The starting design was a 67-residue minibinder with three helices, the first of which lay across a patch of the target's strands and loops. That target was the fucolectin tachylectin-4 pentraxin-1 domain-containing protein of Labrus bergylta, or possibly one domain of it.

Target: CLETHFVDVFIHFTWLHQGKGLLLDPLANVAPNGQATQSSLYANNVHAVNVINGDMTGLCSHTANQSSPWWKLDLLAVHRVRAVTIFNRPDCCPKRLIGAEILIGNSSSTEVTQNPRCGTISSVEGTLTHTFHCGDMEGRYVVVILPGQKRILSLCEVEVYPAVASGAEEGSNKEFINQFWPQECQ

Starting binder: SAEREALDMIEGKHLLKEARVRLNKMKDSRRARRKFRRIQRLILRALRRGDFNVDRLRRRVREIISE

A model of the two together, with the target as the first chain:
């Protein structure tokens, strides 16, 4: 039977199948391929890159207490962004994230007016994850900004899921699920 | 639609990741693994049937963890 590693199998699946010649995987997270920066640094080990290393249980990123802190990801190319997921810290201070805006576009500016907004985190109750369906938005940059005075932006993971290049590949999601479902205990 | 199915798969992955974070805090690792397998089956069944509702599944996941 499939064991306790199933979450890792879900996440690892895109890596293995990219190595087998798949052109695109609808579940491919492209954030780790990019370059992350942030507006300030709370301490020596809470750098922007912690947010794209694939491990939400490790170190997070934290800005200093400042006006409108931000975190910015350069995807290094324009992507059509299907979804962005924000993982909040699990240990304390969940409300810090309330009011954060997710911007996607082609401007390297972090100002809220310089790239279209995909979403806003309006509540943190009951969940560590906030997934925004960005639909038809295209962009090279993903910006998470927390407007206002005396704010700290804390992020533990950001994932970016691009749209697939063809409808035939999107139509294979059910086959992907069915391939792994029957293997559980038969 | 194919786009809705992809979004549901992304949401399902995140429910599993959140469950893993919460269950890893349990002292009884055997019980945590059983709860995790229950959650996996719940989410995969919803994805297969096409009746995926993230708010309902999140509530069910938290109920399972709390048992």
């Amino acid at each position: 039977c499939l064991e306790t590693h199933f979450v890792d199998v879900f996440i690892h699946f895109t890596w293995l199948h990219q190595g087998k010649g798949l052109l695109l995987d609808p579940l491919a997270n492209v954030a780790p391929n990019g370059q992350a920066t942030q507006s300030s640094l709370y301490a020596n080990n809470v750098h922007a890159v912690n947010v794209i290393n694939g491990d939400m249980t490790g170190l997070c990123s934290h800005t200093a207490n400042q006006s409108s802190p931000w975190w910015k990801l350069d995807l290094l190319a324009v992507h059509r962004v299907r979804a962005v997921t924000i993982f909040n810290r699990p240990d304390c201070c969940p409300k810090r994230l309330i009011g954060a805006e997710i911007l996607i576009g082609n401007s390297s500016s972090t100002e809220v007016t310089q790239n279209p907004r995909c979403g806003t985190i309006s509540s943190v109750e009951g969940t560590l994850t906030h997934t925004f369906h960005c639909g038809d938005m295209e962009g090279r940059y993903v910006v998470v900004i927390l407007p206002g005075q005396k704010r700290i932006l804390s992020l533990c993971e950001v994932e970016v899921y691009p749209a697939v290049a063809s409808g035939a590949e999107e139509g294979s999601n059910k086959e992907f699920i069915n391939q792994f479902w029957p293997q559980e205990c038969q | 639609s194919a786009e809705r199915e992809a979004l549901d798969m992304i949401e399902g992955k995140h429910l599993l990741k959140e469950a893993r974070v919460r269950l890893n805090k349990m002292k009884d690792s055997r019980r945590a693994r059983r709860k995790f397998r229950r959650i996996q089956r719940l989410i995969l069944r919803a994805l297969r049937r096409g009746d995926f509702n993230v708010d309902r599944l999140r509530r069910r996941v938290r109920e399972i963890i709390s048992e």

Nothing was measured in a lab: every structure and outcome here was computed.

Along the binder's first helix, Glu3 formed a salt bridge with target Arg82, and Met9 rested on target Leu27 and Phe176. Binder His14 hydrogen-bonded to target Thr85, Thr131, Glu159 and Tyr161, Lys17 paired with target Glu159, and Glu18 met the target loop at Thr127 and Leu128. Each variant was compared with the current lead, initially this design.

With the swap F36Y, predicted binding was about unchanged. Neither Phe nor Tyr at this spot in the binder's second helix held a steady contact, so the added hydroxyl had no evident partner. The pose shifted, binder Leu44 left target Phe10, and the swap was not kept.

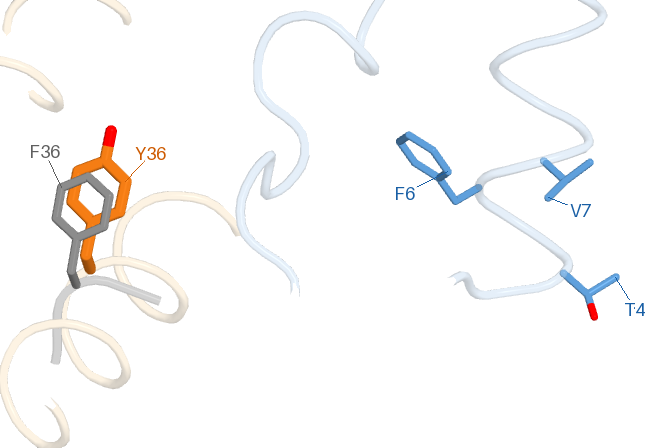
F36Y near target Thr4, Phe6 and Val7, with the old side chain gray, the new one orange and target residues blue. The close-ups each come from a single predicted structure, whose polar contacts are dashed; the text counts only contacts that most of the models share.

With E5L installed, the design was predicted to be a far better binder. Glu5, in the first helix, had made no lasting contact, whereas Leu5 settled against Asn173, Phe176 and Ile177 on a target helix. That largely oily surface probably suited leucine better than a charged carboxylate. As the pose adjusted, binder Met9 gained target Phe180 and Trp181, and binder Leu16 also reached Trp181. This became the current lead.

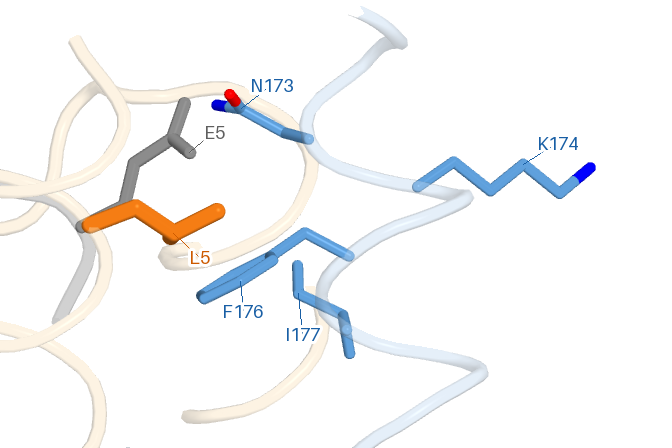
E5L beside target Asn173, Lys174, Phe176 and Ile177.

For E18N, the computed change in binding was a decrease. Binder Glu18 had hydrogen-bonded to target Thr127 and the Leu128 backbone while lying against both residues. Asn18 kept only the backbone bond, and binder Arg58 lost its hold on Thr127 too. The shorter, neutral side chain seemingly could not serve both partners, and Glu18 stayed.

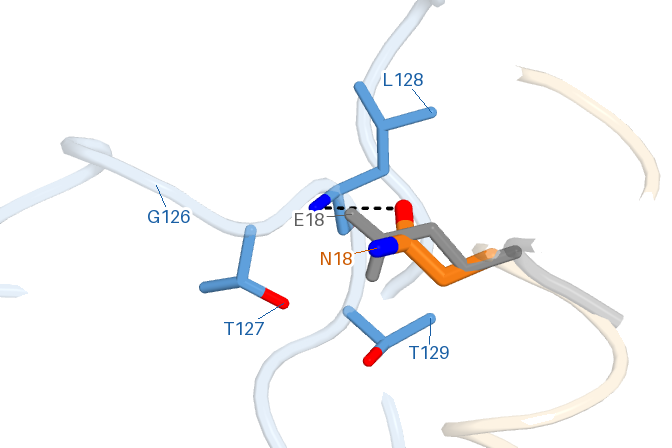
E18N at the target loop of Gly126, Thr127, Leu128 and Thr129.

The call for E18R was that predicted binding fell sharply. The model could not place this variant with confidence, leaving no new contacts to read. Arginine is long and donates hydrogen bonds where glutamate accepts them. Together with the asparagine result, this suggested that the loop favored an acceptor with glutamate's reach.

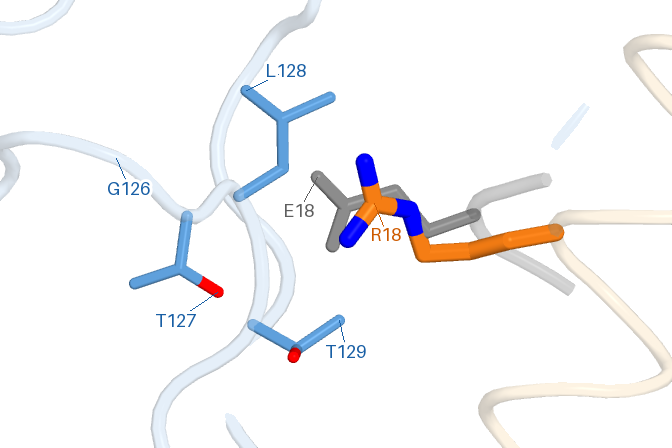
E18R with target Gly126, Thr127, Leu128 and Thr129.

By the model's reckoning, the variant combining S1A, E11Q and L47Y was a much weaker binder than the current lead. Binder Ser1 had no steady partner, but Glu11 had touched target Thr131 and hydrogen-bonded to His133. Binder Leu47 had nestled against target Ile177 and Trp181, its backbone bonded to Asn173. Losing a charge or adding a bulky ring could have disturbed these sites, but no reliable pose emerged and no single swap could be blamed.

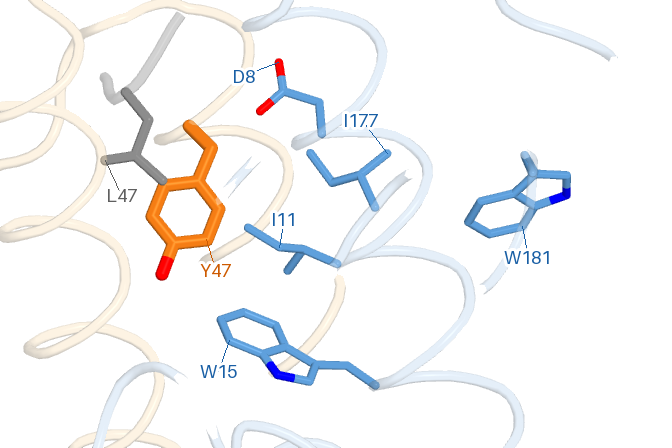
L47Y among target Asp8, Ile11, Trp15, Ile177 and Trp181.

When A6I was made, binding was predicted to improve. Binder Ala6 had touched only target Arg82, while Ile6 also reached Pro26 and Phe176. The larger branched side chain probably filled nonpolar space that a methyl group left open. Binder Arg48 gained a hydrogen bond to target Asn178, though some packing was lost elsewhere. A6I joined E5L in the current lead.

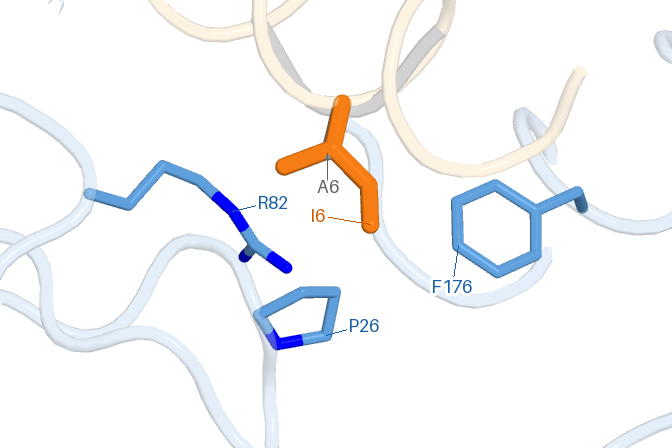
A6I with target Pro26, Arg82 and Phe176.

With G12A, H14M and V61A installed, the model expected a stronger binder. Met14 gave up the hydrogen bonds of His14 and lay on target Thr85 and Thr129. Gly12 had grazed target Trp181 and Ala12 grazed Phe10, while position 61, in the third helix, stayed clear of the target. In the shifted pose, binder Lys13 formed a salt bridge with target Glu159, although Leu5, Ile6 and Met9 lost target Phe176.

Alanine generally steadies a helix better than glycine, and histidine's polar network was evidently dispensable in this combination. The gain could not be assigned to one swap, and all three were carried forward.

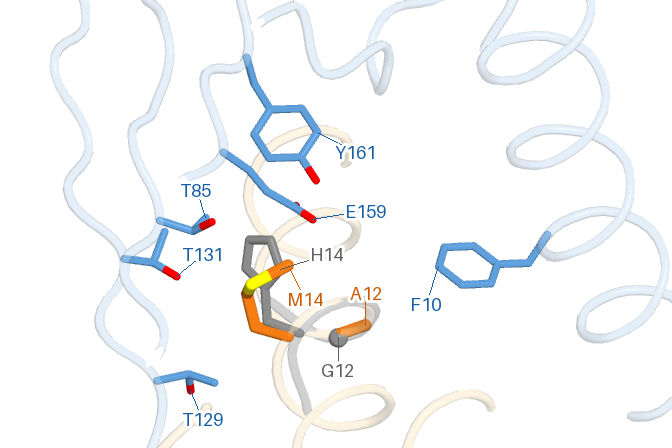
H14M and G12A, with the old binder laid onto the new pose, near target Phe10, Thr85, Thr129, Thr131, Glu159 and Tyr161.

For E11P with K17E, the predicted change was a large drop in binding. Binder Glu11 had hydrogen-bonded to target Thr131 and His133, and Lys17 had rested on target Met56 while pairing with Glu159. The variant had no trustworthy pose. Proline could have kinked the main binding helix, and Glu17 would have set one negative charge against another, so either might explain the loss.

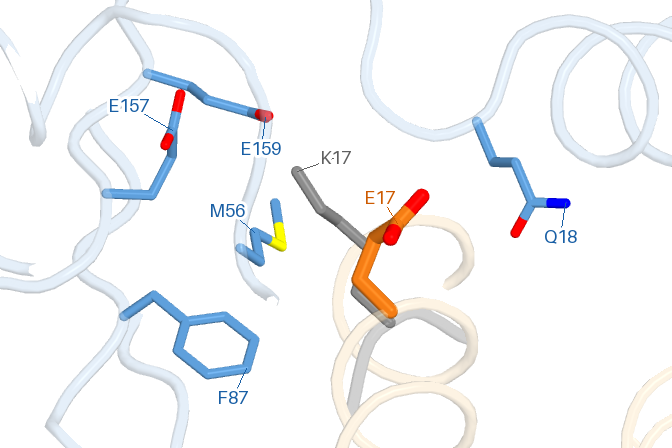
K17E near target Gln18, Met56, Phe87, Glu157 and Glu159.

The call for M26Q was that predicted binding stayed about flat. This binder loop position had no steady target contact with either side chain. A shift in pose brought binder Lys17 against target Gln18 and Phe87 without a clear benefit, and the current lead stood.

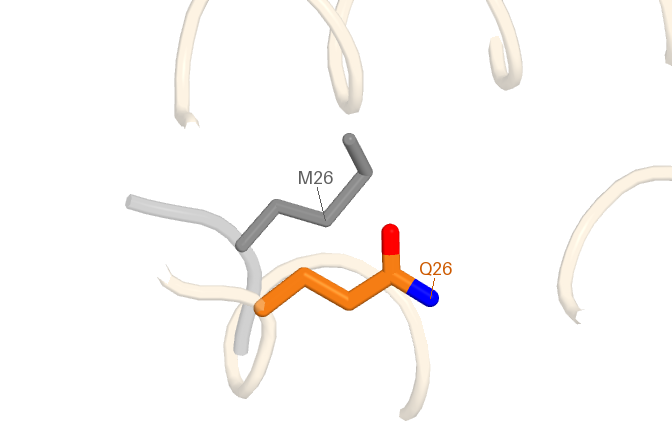
M26Q, with no target residue close enough to be drawn.

By the model's reckoning, K13E, R45L and L47R together made a weaker binder. Binder Lys13 had offered a salt bridge to target Glu159 and a hydrogen bond to Tyr161, but Glu13 only brushed Gln18 and Tyr161. Positions 45 and 47 had no steady contacts in the current lead or this variant. The charge reversal at 13 was the likeliest cause, though it was not tested alone, and a new salt bridge from binder Arg48 to target Asp8 did not make up the loss.

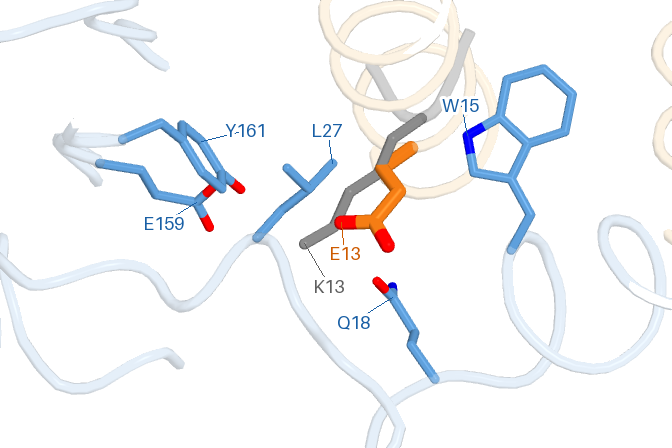
K13E near target Trp15, Gln18, Leu27, Glu159 and Tyr161.

Making L5F left predicted binding roughly where it was. In the current lead, binder Leu5 leaned on target Trp181, and Phe5 leaned on Ile177 instead. The position appeared to reward a hydrophobic side chain without gaining anything from a ring. Leucine was retained.

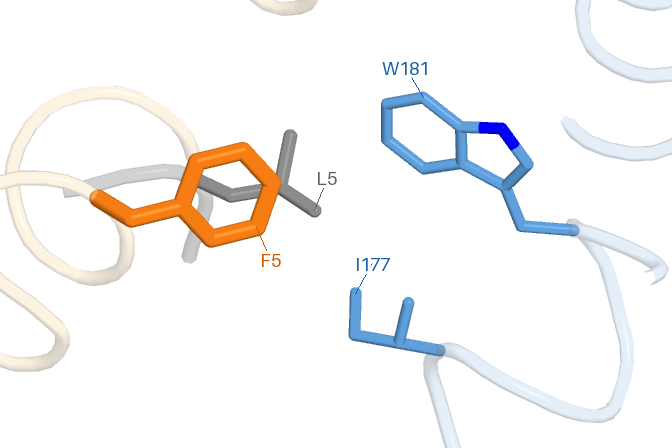
L5F beside target Ile177 and Trp181.

With L7I, K17H and K25M installed, the design was expected to bind less well. Binder Ile7 kept target His133 but lost Arg82. His17 touched target Gln18, Met56 and Phe87 but lacked lysine's salt bridge to Glu159. Met25 lay on target Pro90, where Lys25 had hydrogen-bonded to the backbone. Trading these polar links for packing may have been costly, though the swaps could not be judged separately.

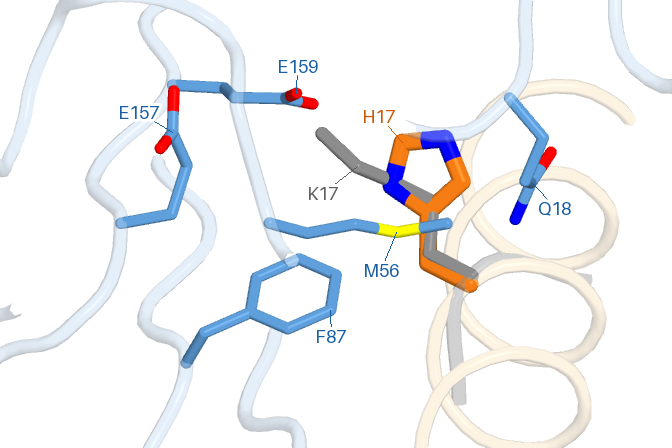
K17H with target Gln18, Met56, Phe87, Glu157 and Glu159.

For R41K, the computed change in binding was negligible. Both side chains are positive, and neither held on to the target from this spot in the second helix. Binder Leu44 met target Ile11 as the pose moved, but the swap was not adopted.

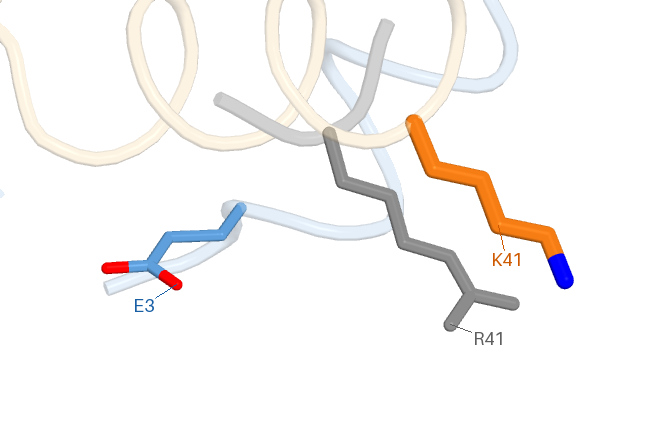
R41K near target Glu3.

The call for R20K with L57E was that predicted binding went up. Neither position, in the first and third helices respectively, engaged the target steadily before or after, so direct contacts did not explain the result. The pose did shift: binder Ile6 and Met9 regained target Phe176, and Met9 reached Ile177. That renewed packing may have helped, and both swaps entered the current lead.

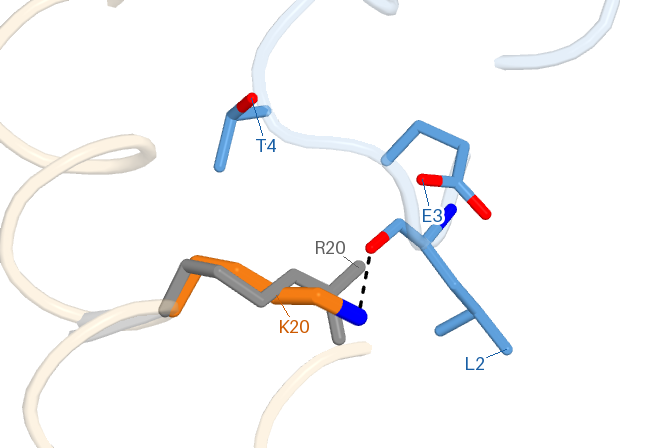
R20K, with the old binder laid onto the new pose, near target Leu2, Glu3 and Thr4.

By the model's reckoning, M9Y with G50H bound more weakly than the current lead. Binder Met9 had fitted among target Leu27, Phe176, Ile177, Phe180 and Trp181, whereas Tyr9 reached only Leu27 and Phe10. Gly50, in a binder loop, had grazed target Asn173, and His50 had no steady partner. A rigid ring may have suited the hydrophobic cluster less than flexible methionine, although losing the loop glycine could also have mattered.

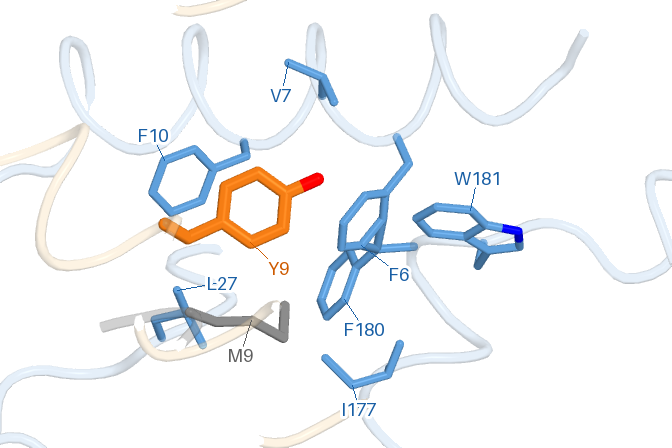
M9Y among target Phe6, Val7, Phe10, Leu27, Ile177, Phe180 and Trp181.

When I6E, L7E and R33F were made together, predicted binding was badly compromised. Binder Glu6 formed a salt bridge with target Arg82 but gave up isoleucine's packing on Pro26 and Phe176, and binder Glu3 lost its own bridge to Arg82. Glu7 kept only target His133, and position 33 remained out of contact. Crowding acids into a stretch that had packed through nonpolar side chains plausibly did the damage, though no swap was isolated.

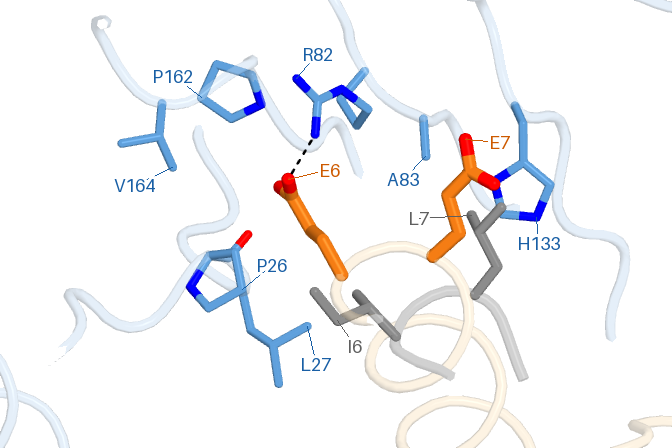
I6E and L7E near target Pro26, Leu27, Arg82, Ala83, His133, Pro162 and Val164.

The best design overall carried E5L, A6I, G12A, H14M, R20K, L57E and V61A. It was predicted to bind far better than the starting design, with a confidently modelled interface.

Final binder: SAERLILDMIEAKMLLKEAKVRLNKMKDSRRARRKFRRIQRLILRALRRGDFNVDRERRRAREIISE

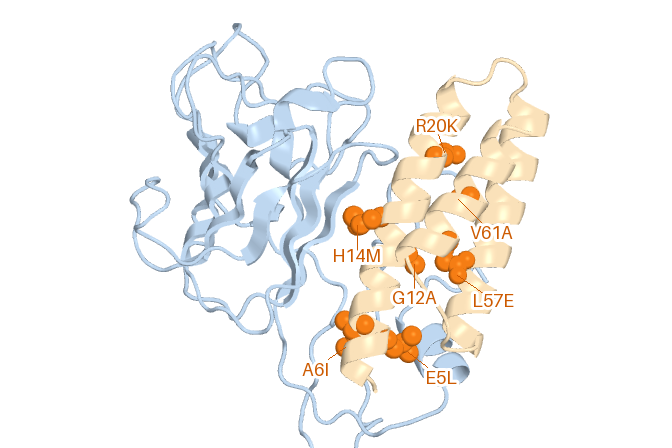
The final complex, with the target pale blue, the binder pale orange and side chains that differ from the start as orange spheres.

For this target, the predictions favored a binder helix with a hydrophobic front end and well-placed charges further along. Leu or Phe at binder position 5 and Ile at 6 had the clearest support. With Met9, they covered the patch formed by target Pro26, Leu27, Phe176, Ile177, Phe180 and Trp181. Glutamate was favored at binder position 18, bonding to the target's Thr127 to Thr129 loop.

Less directly, the predictions supported binder Lys13 and Lys17 facing target Glu159, Glu11 facing Thr131 and His133, and Leu7 and Glu3 against Arg82. Methionine could stand in for histidine at 14, at least alongside its companion swaps. They argued against Asn or Arg at 18 and, on evidence from combined swaps, against acids at 6, 7, 13 or 17, tyrosine at 9, and proline within the binding helix.